# Nanobody design against an Azospirillum response regulator

Target, a response regulator from Azospirillum: MPIRVLIIEDEPLIVLDLKAILGELGCEVAAVAGTAEEALEAAGRERLDLILADIRLPGPMDGIDAVKAIQARARIPVLFVTGNWRELRDRGLPDAMAIGKPYLPSVLRQAIQTVMGQTVTGNGR

Starting nanobody, numbered sequentially along its chain: QVQLQESGGGLVQAGGSLRLSCAASGSTSGISSVTWYRQAPGKQREWVATMLKSGILYYASSVEGRFTLSRDNAKNTVYLQMNSLKPEDTAVYYCNLYRDKTYYWGQGTQVTVSS

In silico complex, binder last:
């Protein structure tokens, strides 16, 4: 079954780029959320295997808040797409997996494989 | 236009309970999500709990098992039942409503938990 991904990102051009790379990897984009509230709705309605999250979102909740809320309810692997590692550390996620923008497709692919291996290594086939 | 009124805050001893209310006025149409935040003096605003319009609930790990969201649709009100309160729960609590890509805020209600 394809890996089902939630994209949390409010910039349309970045969303298009992520969708293209995920499509090449054989992943299914289950939802795209431009706000934390939309992300919570998607996570409550969809079976998800991976979250790709930006930190900065419009509204009072940011991407870190959204991820923390989702992970309190379900343990879903997360890859942050951000250059702001300091904020992840300062907000209590010092070991969060992250890649910066801009990113090469090969770097994103490797990061996804690493994050998925941390949670599903027993199914390496 | 939507207006929100929080109520139910107060002073309580550690281990006690309070029930906060967030009453919305202006429309019964359009299901919306309601989120509680809190802010202690000198600290950043902290997410507490969310009720999605579908009824799905999310809680921060710091309050899971102690706080419970519920809704009374006839009164257009969301409740936050807060049990086993700790001094760390001391803050101004705000409800926030998200509808049609717009955020609405209440004025906040003070919760003070004494040791």
């Amino acid at each position: 079954m394809p890996i089902r991904v939630l994209i949390i990102e409010d910039e349309p051009l970045i969303v298009l780029d992520l969708k293209a790379i995920l499509g090449e990897l054989g992943c299914e984009v289950a939802a795209v959320a431009g706000t934390a509230e939309e992300a919570l709705e998607a996570a409550g309605r969809e079976r998800l295997d991976l979250i790709l999250a930006d930190i900065r979102l419009p509204g009072p909740m940011d991407g870190i808040d959204a991820v923390k809320a989702i992970q309190a309810r379900a343990r879903i692997p997360v890859l942050f797409v951000t250059g702001n590692w300091r904020e992840l550390r300062d907000r209590g996620l010092p070991d969060a997996m992250a890649i910066g923008k801009p990113y090469l497709p090969s770097v994103l692919r490797q990061a996804i494989q690493t994050v998925m291996g941390q949670t599903v290594t027993g199914n390496g086939r | 236009q939507v207006q929100l009124q929080e109520s139910g805050g107060g002073l309580v001893q550690a281990g006690g309970s309070l029930r906060l209310s967030c009453a919305a006025s202006g429309s019964t149409s359009g299901i919306s999500s309601v989120t509680w935040y809190r802010q202690a003096p000198g600290k950043q605003r902290e997410w507490v709990a969310t009720m999605l319009k579908s009824g799905i609930l999310y809680y921060a790990s710091s309050v899971e098992g102690r706080f419970t969201l519920s809704r009374d649709n006839a009164k257009n009100t969301v409740y936050l039942q807060m049990n086993s309160l700790k001094p760390e729960d001391t803050a101004v609590y705000y409800c926030n409503l998200y509808r049609d890509k717009t955020y609405y805020w209440g004025q906040g209600t003070q919760v003070t938990v004494s040791s």

All structures and binding outcomes here are computational predictions, and none was measured.

## Mutant 1

Thr50→Ile, Leu57→Ala and Tyr58→Trp, all in CDR2, left predicted binding about level with the starting design, which remained the running best. Ile50 only grazed the target's Leu40, against which threonine had rested. Ala57 kept the hydrogen bond to target Arg73, which used the binder's backbone. Trp58 reached target Ala43 and Ile70 but dropped tyrosine's hydrogen bond to the target's Gly44 backbone, so gains and losses may have cancelled.

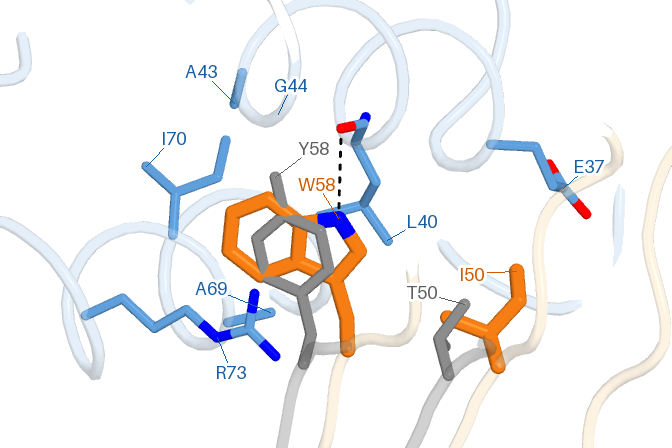
Tyr58→Trp and Thr50→Ile near target Leu40, Gly44 and Arg73, with old side chains gray, new ones orange and target residues blue. Here and below, any dashes link polar atoms that lie close in one sampled model; some don't hold up in repeat predictions, and the text doesn't count them.

## Mutant 2

With Leu57→Phe, Tyr98→Phe and Tyr103→Leu, the modelled interaction got weaker. Phe57 retained the backbone bond, and in CDR3, Phe98 added target Thr35 to its contact with Glu37. Leu103 still lay against the target's Gly59 and Pro60 but could not replace tyrosine's hydrogen bond to Glu37. That may have mattered, although the substitutions could not be judged separately.

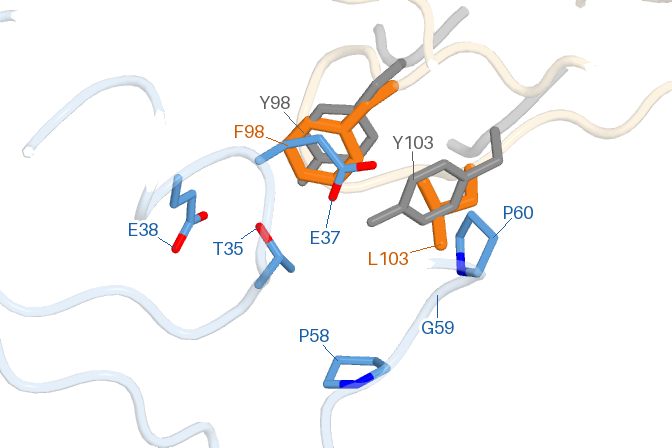
Tyr103→Leu and Tyr98→Phe with target Thr35, Glu37, Gly59 and Pro60.

## Mutant 3

Tyr98→Gly gave a predicted gain and became the running best. Tyrosine had leaned on the target's helical Glu37, whereas glycine made no lasting contact. Elsewhere, binder Ser54 gained a backbone hydrogen bond to target Glu41, and binder Asn96 met target Pro60. Removing the ring perhaps let the nanobody settle differently.

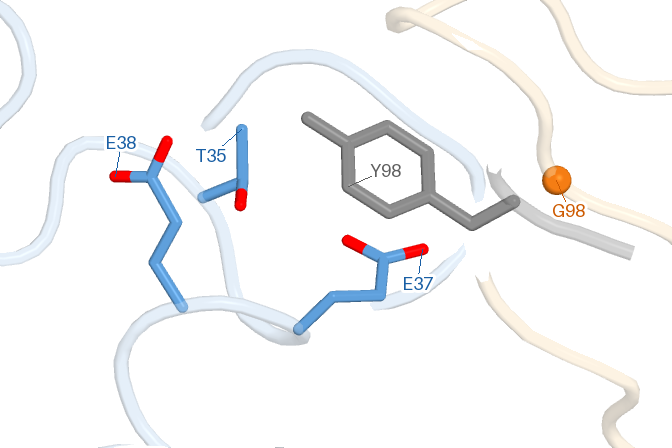
Tyr98→Gly beside target Thr35, Glu37 and Glu38.

## Mutant 4

Tyr103→Arg was predicted to diminish binding. Arginine formed a salt bridge with target Glu37 but gave up tyrosine's packing on the target loop at Gly59 and Pro60. Binder Ser54 also lost its backbone bond to Glu41. Pairing charges apparently did not repay these losses.

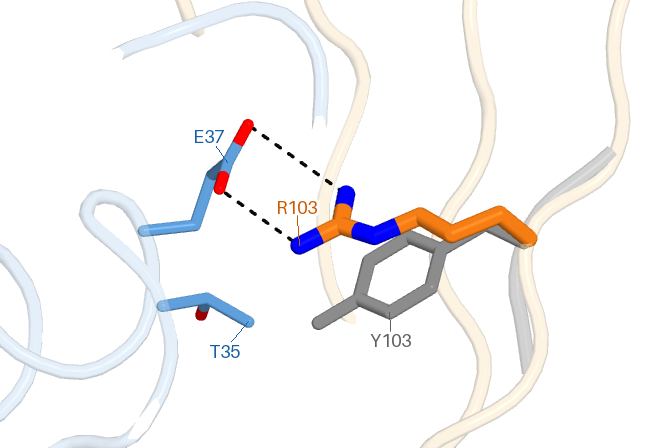
Tyr103→Arg near target Thr35 and Glu37, with the old binder laid onto the new pose.

## Mutant 5

The CDR2 substitutions Leu52→Asn, Ser54→Phe and Tyr59→Leu brought a large predicted loss. Leu52 had nestled against the target helix at Glu37, Leu40 and Glu41, Ser54 had hydrogen-bonded to Glu41, and Tyr59 had merely brushed target Ala72. The mutant could not be placed reliably on the target, so its new contacts were unknown.

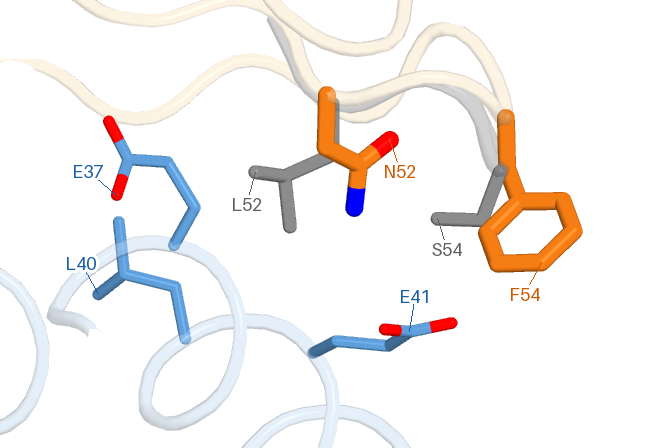
Leu52→Asn and Ser54→Phe with target Glu37, Leu40 and Glu41.

## Mutant 6

Ser33→Lys, in CDR1, made the modelled interaction much weaker. Serine had hardly reached target Glu37. Lysine pressed against it without forming a salt bridge, and binder Ser54 lost its backbone bond to Glu41. The long side chain may have crowded the interface.

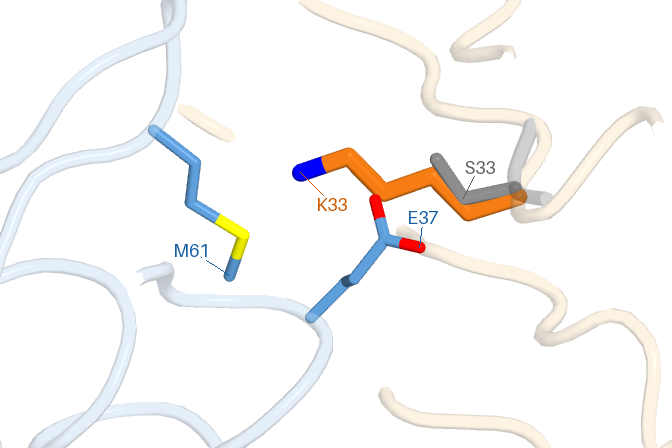
Ser33→Lys near target Glu37 and Met61.

## Mutant 7

A predicted loss followed Tyr103→Asn. Asparagine kept contact with target Pro60 but let go of Glu37 and Gly59, and the backbone bond from binder Ser54 to Glu41 again disappeared. A short amide was probably a poor substitute for a ring against this loop.

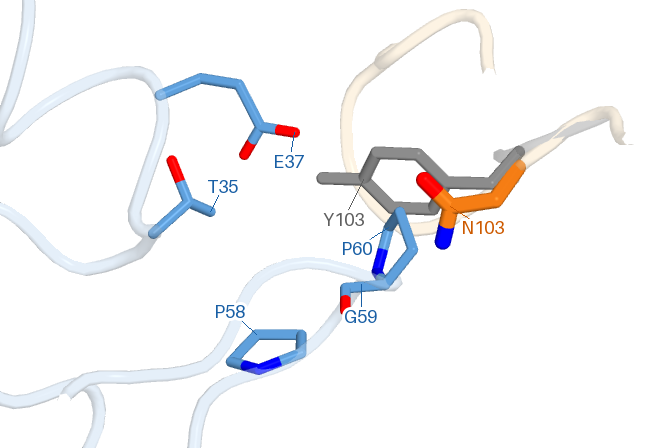
Tyr103→Asn with target Glu37, Gly59 and Pro60.

## Mutant 8

Together, Leu52→His, Ser54→Arg and Tyr59→Thr were predicted to diminish binding sharply. No dependable model of the complex emerged. As in mutant 5, the binder had traded a hydrophobic leucine and a small serine facing the target's Glu41 helix for very different side chains, and no single substitution could be blamed.

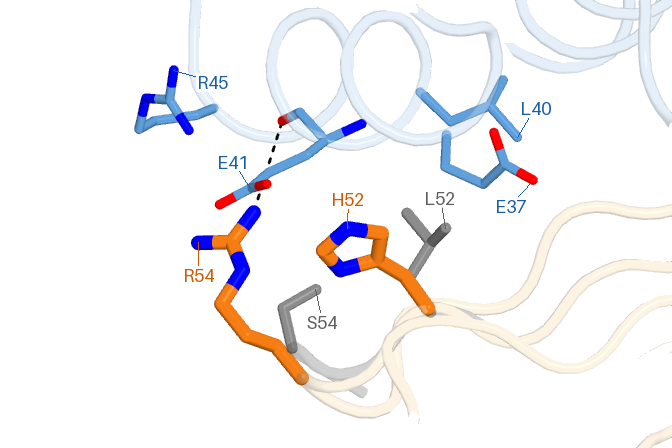
Leu52→His and Ser54→Arg with target Glu37, Leu40, Glu41 and Arg45.

## Mutant 9

Tyr103→His was predicted to boost binding and was carried forward, with Gly98, as the running best. The contacts did not explain this: histidine held only target Pro60, just as asparagine had, and binder Asn96 slipped off that proline. Possibly a compact aromatic ring suited the loop, since such rings stack well on proline.

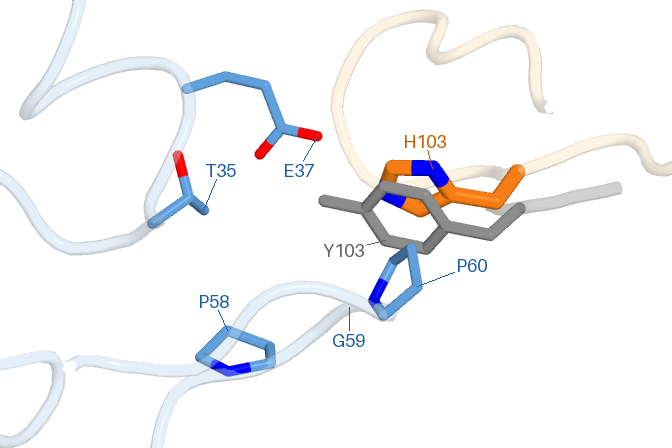
Tyr103→His beside target Glu37, Gly59 and Pro60.

## Mutant 10

The modelled interaction got weaker with Ser32→Arg in CDR1. Serine had only skimmed target Glu41, and arginine formed a salt bridge with it. However, binder Ser54 lost both its backbone and side-chain bonds to that glutamate, suggesting that the new partner displaced an existing one.

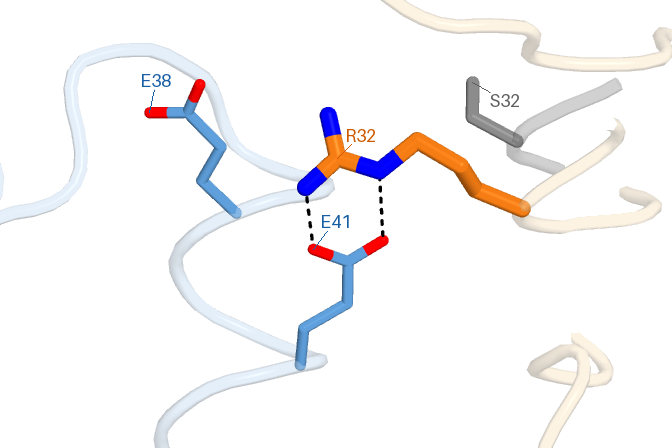
Ser32→Arg near target Glu38 and Glu41.

## Mutant 11

Ser54→Tyr produced a large predicted loss. Serine's hydrogen bonds to target Glu41 vanished, tyrosine found no stable partner, and binder Ile56 came away from target Gly44. Position 54 seemed to need a small polar residue, consistent with the mutants that had carried phenylalanine or arginine there.

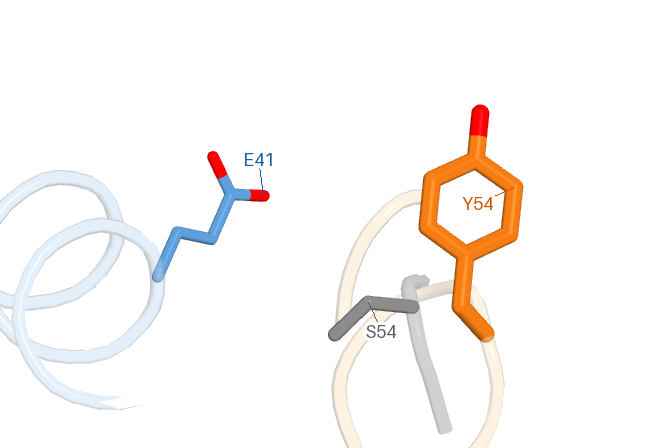
Ser54→Tyr beside target Glu41.

## Mutant 12

Thr28→Ile, Ile56→Arg and Gly98→Tyr gave a large predicted gain, and all entered the running best alongside His103. Position 28, in CDR1, had no persistent target contact before or after. In CDR2, Arg56 kept isoleucine's packing on target Gly44 while adding a salt bridge to Glu41 and a hydrogen bond to its backbone. The restored Tyr98 lay across target Thr35, Glu37 and Glu38 and hydrogen-bonded to Glu38.

Binder Ser33 also closed onto target Glu37, and binder Thr35 onto target Pro60 and Met61. Meanwhile, binder Thr50 left target Leu40, and binder Tyr58 lost its bond to Gly44. This mutant alone could not apportion the credit.

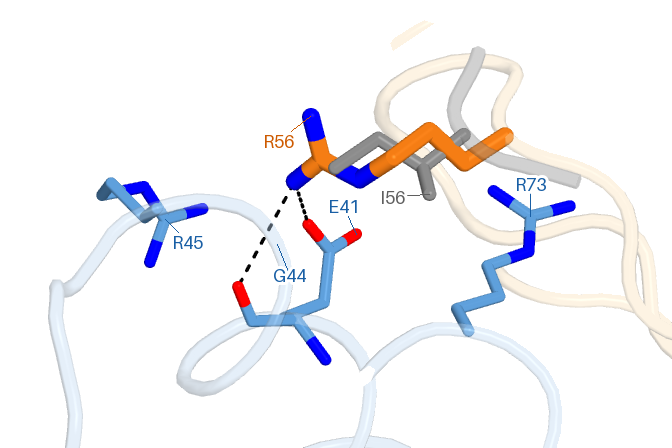
Ile56→Arg with target Glu41, Gly44, Arg45 and Arg73.

## Mutant 13

The reversal Arg56→Ile made the modelled interaction far weaker. Isoleucine still touched target Gly44 but offered nothing to Glu41. Binder Ser33 and Thr35 lost their new contacts, while the older ones of binder Thr50 and Tyr58 returned. This isolated Arg56 as a major contributor in this background, probably because its bonds to Glu41 set how the whole nanobody sat.

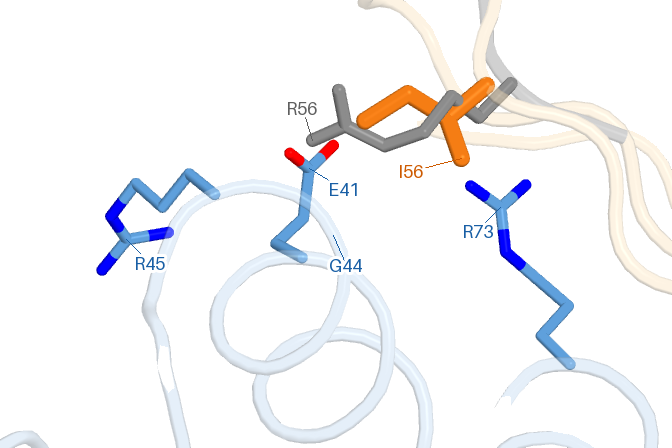
Arg56→Ile with target Glu41, Gly44, Arg45 and Arg73.

## Mutant 14

Ser32→Arg, now in the design carrying Arg56, left predicted binding essentially unchanged and was not kept. Where serine had no regular contact, arginine formed salt bridges with target Glu38 and Glu41. Yet binder Lys53 and Ser54 each lost a hydrogen bond to Glu41. As in mutant 10, Arg32 appeared to compete for an already engaged glutamate.

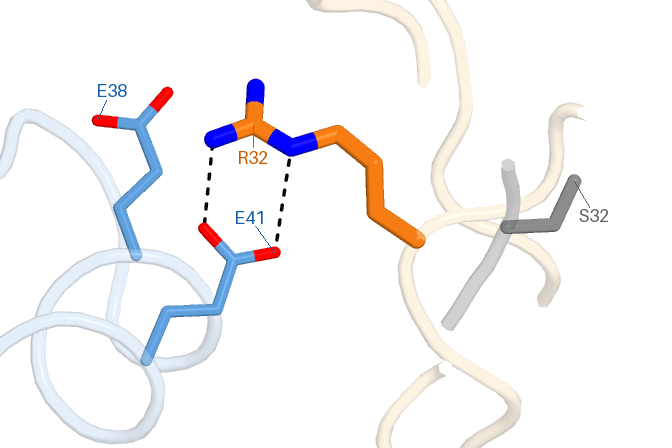
Ser32→Arg near target Glu38 and Glu41.

## Mutant 15

Ser33→Ala made little difference to the modelled interaction, and the running best stood. Alanine rested on target Glu37 as serine had. Binder Lys53 and Ser54 lost bonds to Glu41, while binder Thr50 regained target Leu40 and binder Arg56 shifted its packing from target Gly44 to Arg73. Given the lysine result, small size seemed to matter more here than a hydroxyl.

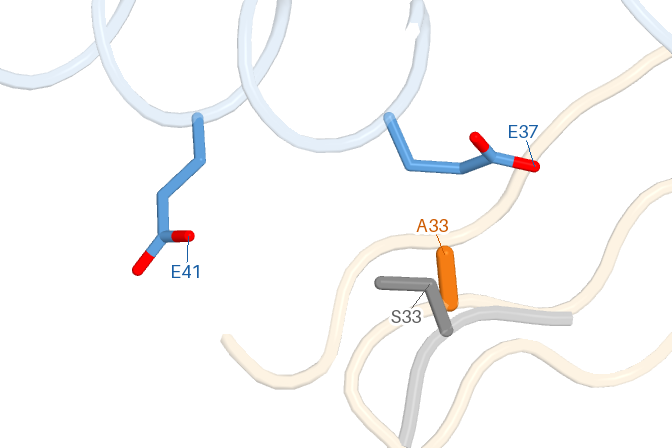
Ser33→Ala near target Glu37 and Glu41.

## Mutant 16

On its own, Leu52→Asn was predicted to diminish binding greatly. The complex could not be modelled with confidence once leucine's packing on target Glu37, Leu40 and Glu41 was removed. Asparagine is similar in size but polar, so the target's Leu40 and the carbon stems of its glutamates likely needed a hydrophobic partner.

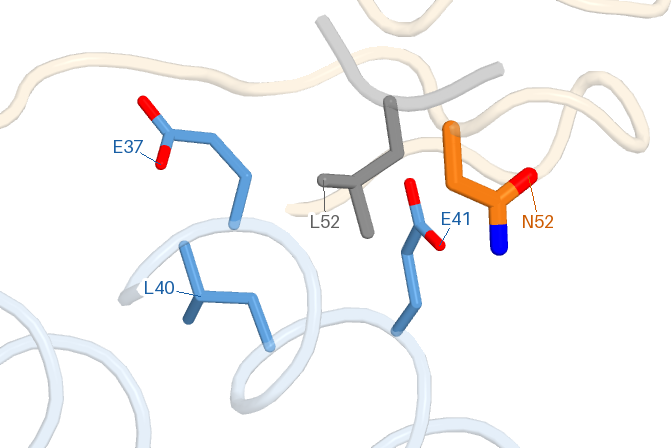
Leu52→Asn with target Glu37, Leu40 and Glu41.

## Mutant 17

Leu52→Ile, Leu57→Tyr and Tyr98→Asn ended in a large predicted loss. Ile52 held target Leu40 and Glu41 but missed Glu37, while Tyr57 preserved the backbone bond to target Arg73. Asn98 hydrogen-bonded to Glu37 but surrendered tyrosine's broad packing and its bond to Glu38. Binder Thr35 and Asn96 also left target Pro60. Reduced packing was a plausible cause, though it could not be assigned to one substitution.

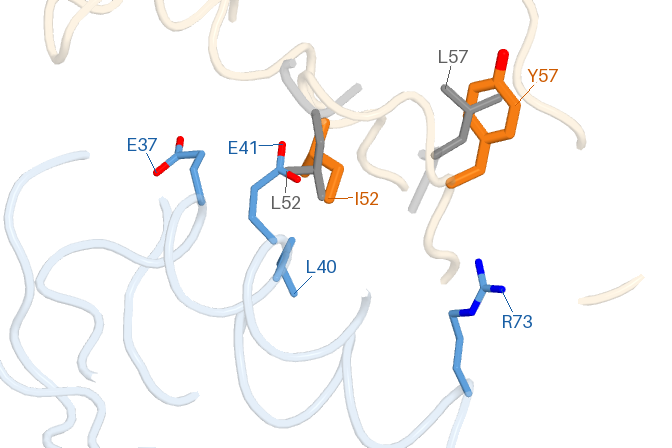
Leu52→Ile and Leu57→Tyr with target Glu37, Leu40, Glu41 and Arg73.

## What the predictions favor

The best design overall was mutant 12, which differed from the start by Thr28→Ile, Ile56→Arg and Tyr103→His. Its interface was confidently modelled, and its predicted binding was far stronger than the starting nanobody's.

Final sequence: QVQLQESGGGLVQAGGSLRLSCAASGSISGISSVTWYRQAPGKQREWVATMLKSGRLYYASSVEGRFTLSRDNAKNTVYLQMNSLKPEDTAVYYCNLYRDKTHYWGQGTQVTVSS

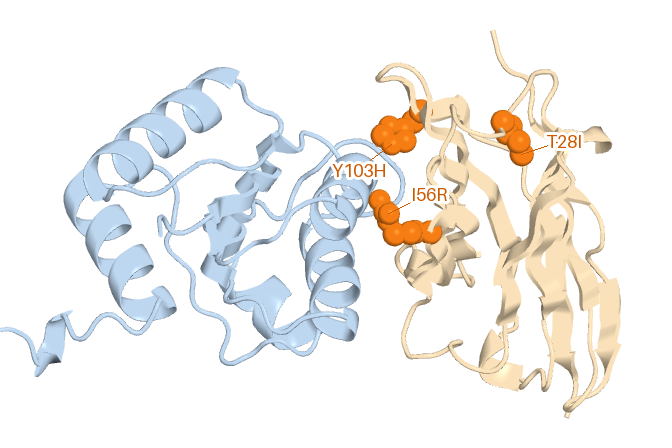
The whole final complex, with the target pale blue, the binder pale orange and the side chains that differ from the start as orange spheres.

Against the target helix bearing Glu37, Leu40 and Glu41, the predictions favor a hydrophobic leucine at binder position 52, a small hydrogen-bonding serine at 54 and an arginine at 56 to pair with Glu41. Binder position 33 should stay small. Binder Tyr98 and Lys101 engaged target Glu38, although the value of Tyr98 seemed to depend on its surroundings, since glycine had done better earlier.

At the target loop from Pro58 to Met61, histidine was the favored residue at binder position 103, and in the final model it also hydrogen-bonded to Glu37. Binder Thr35, Tyr37, Asn96 and Trp105 surrounded target Pro60. Binder Trp47 and Tyr58 laid aromatic rings against the helix bearing target Ala69, while position 57 bonded through its backbone whatever its side chain.

The predictions argue against polar residues at binder position 52, bulk at 33 or 54, and arginine or asparagine at 103. They also discourage adding positive charge simply because this surface is acidic: arginine helped at 56, where it joined the existing bonds to target Glu41, but not at 32, where it displaced them.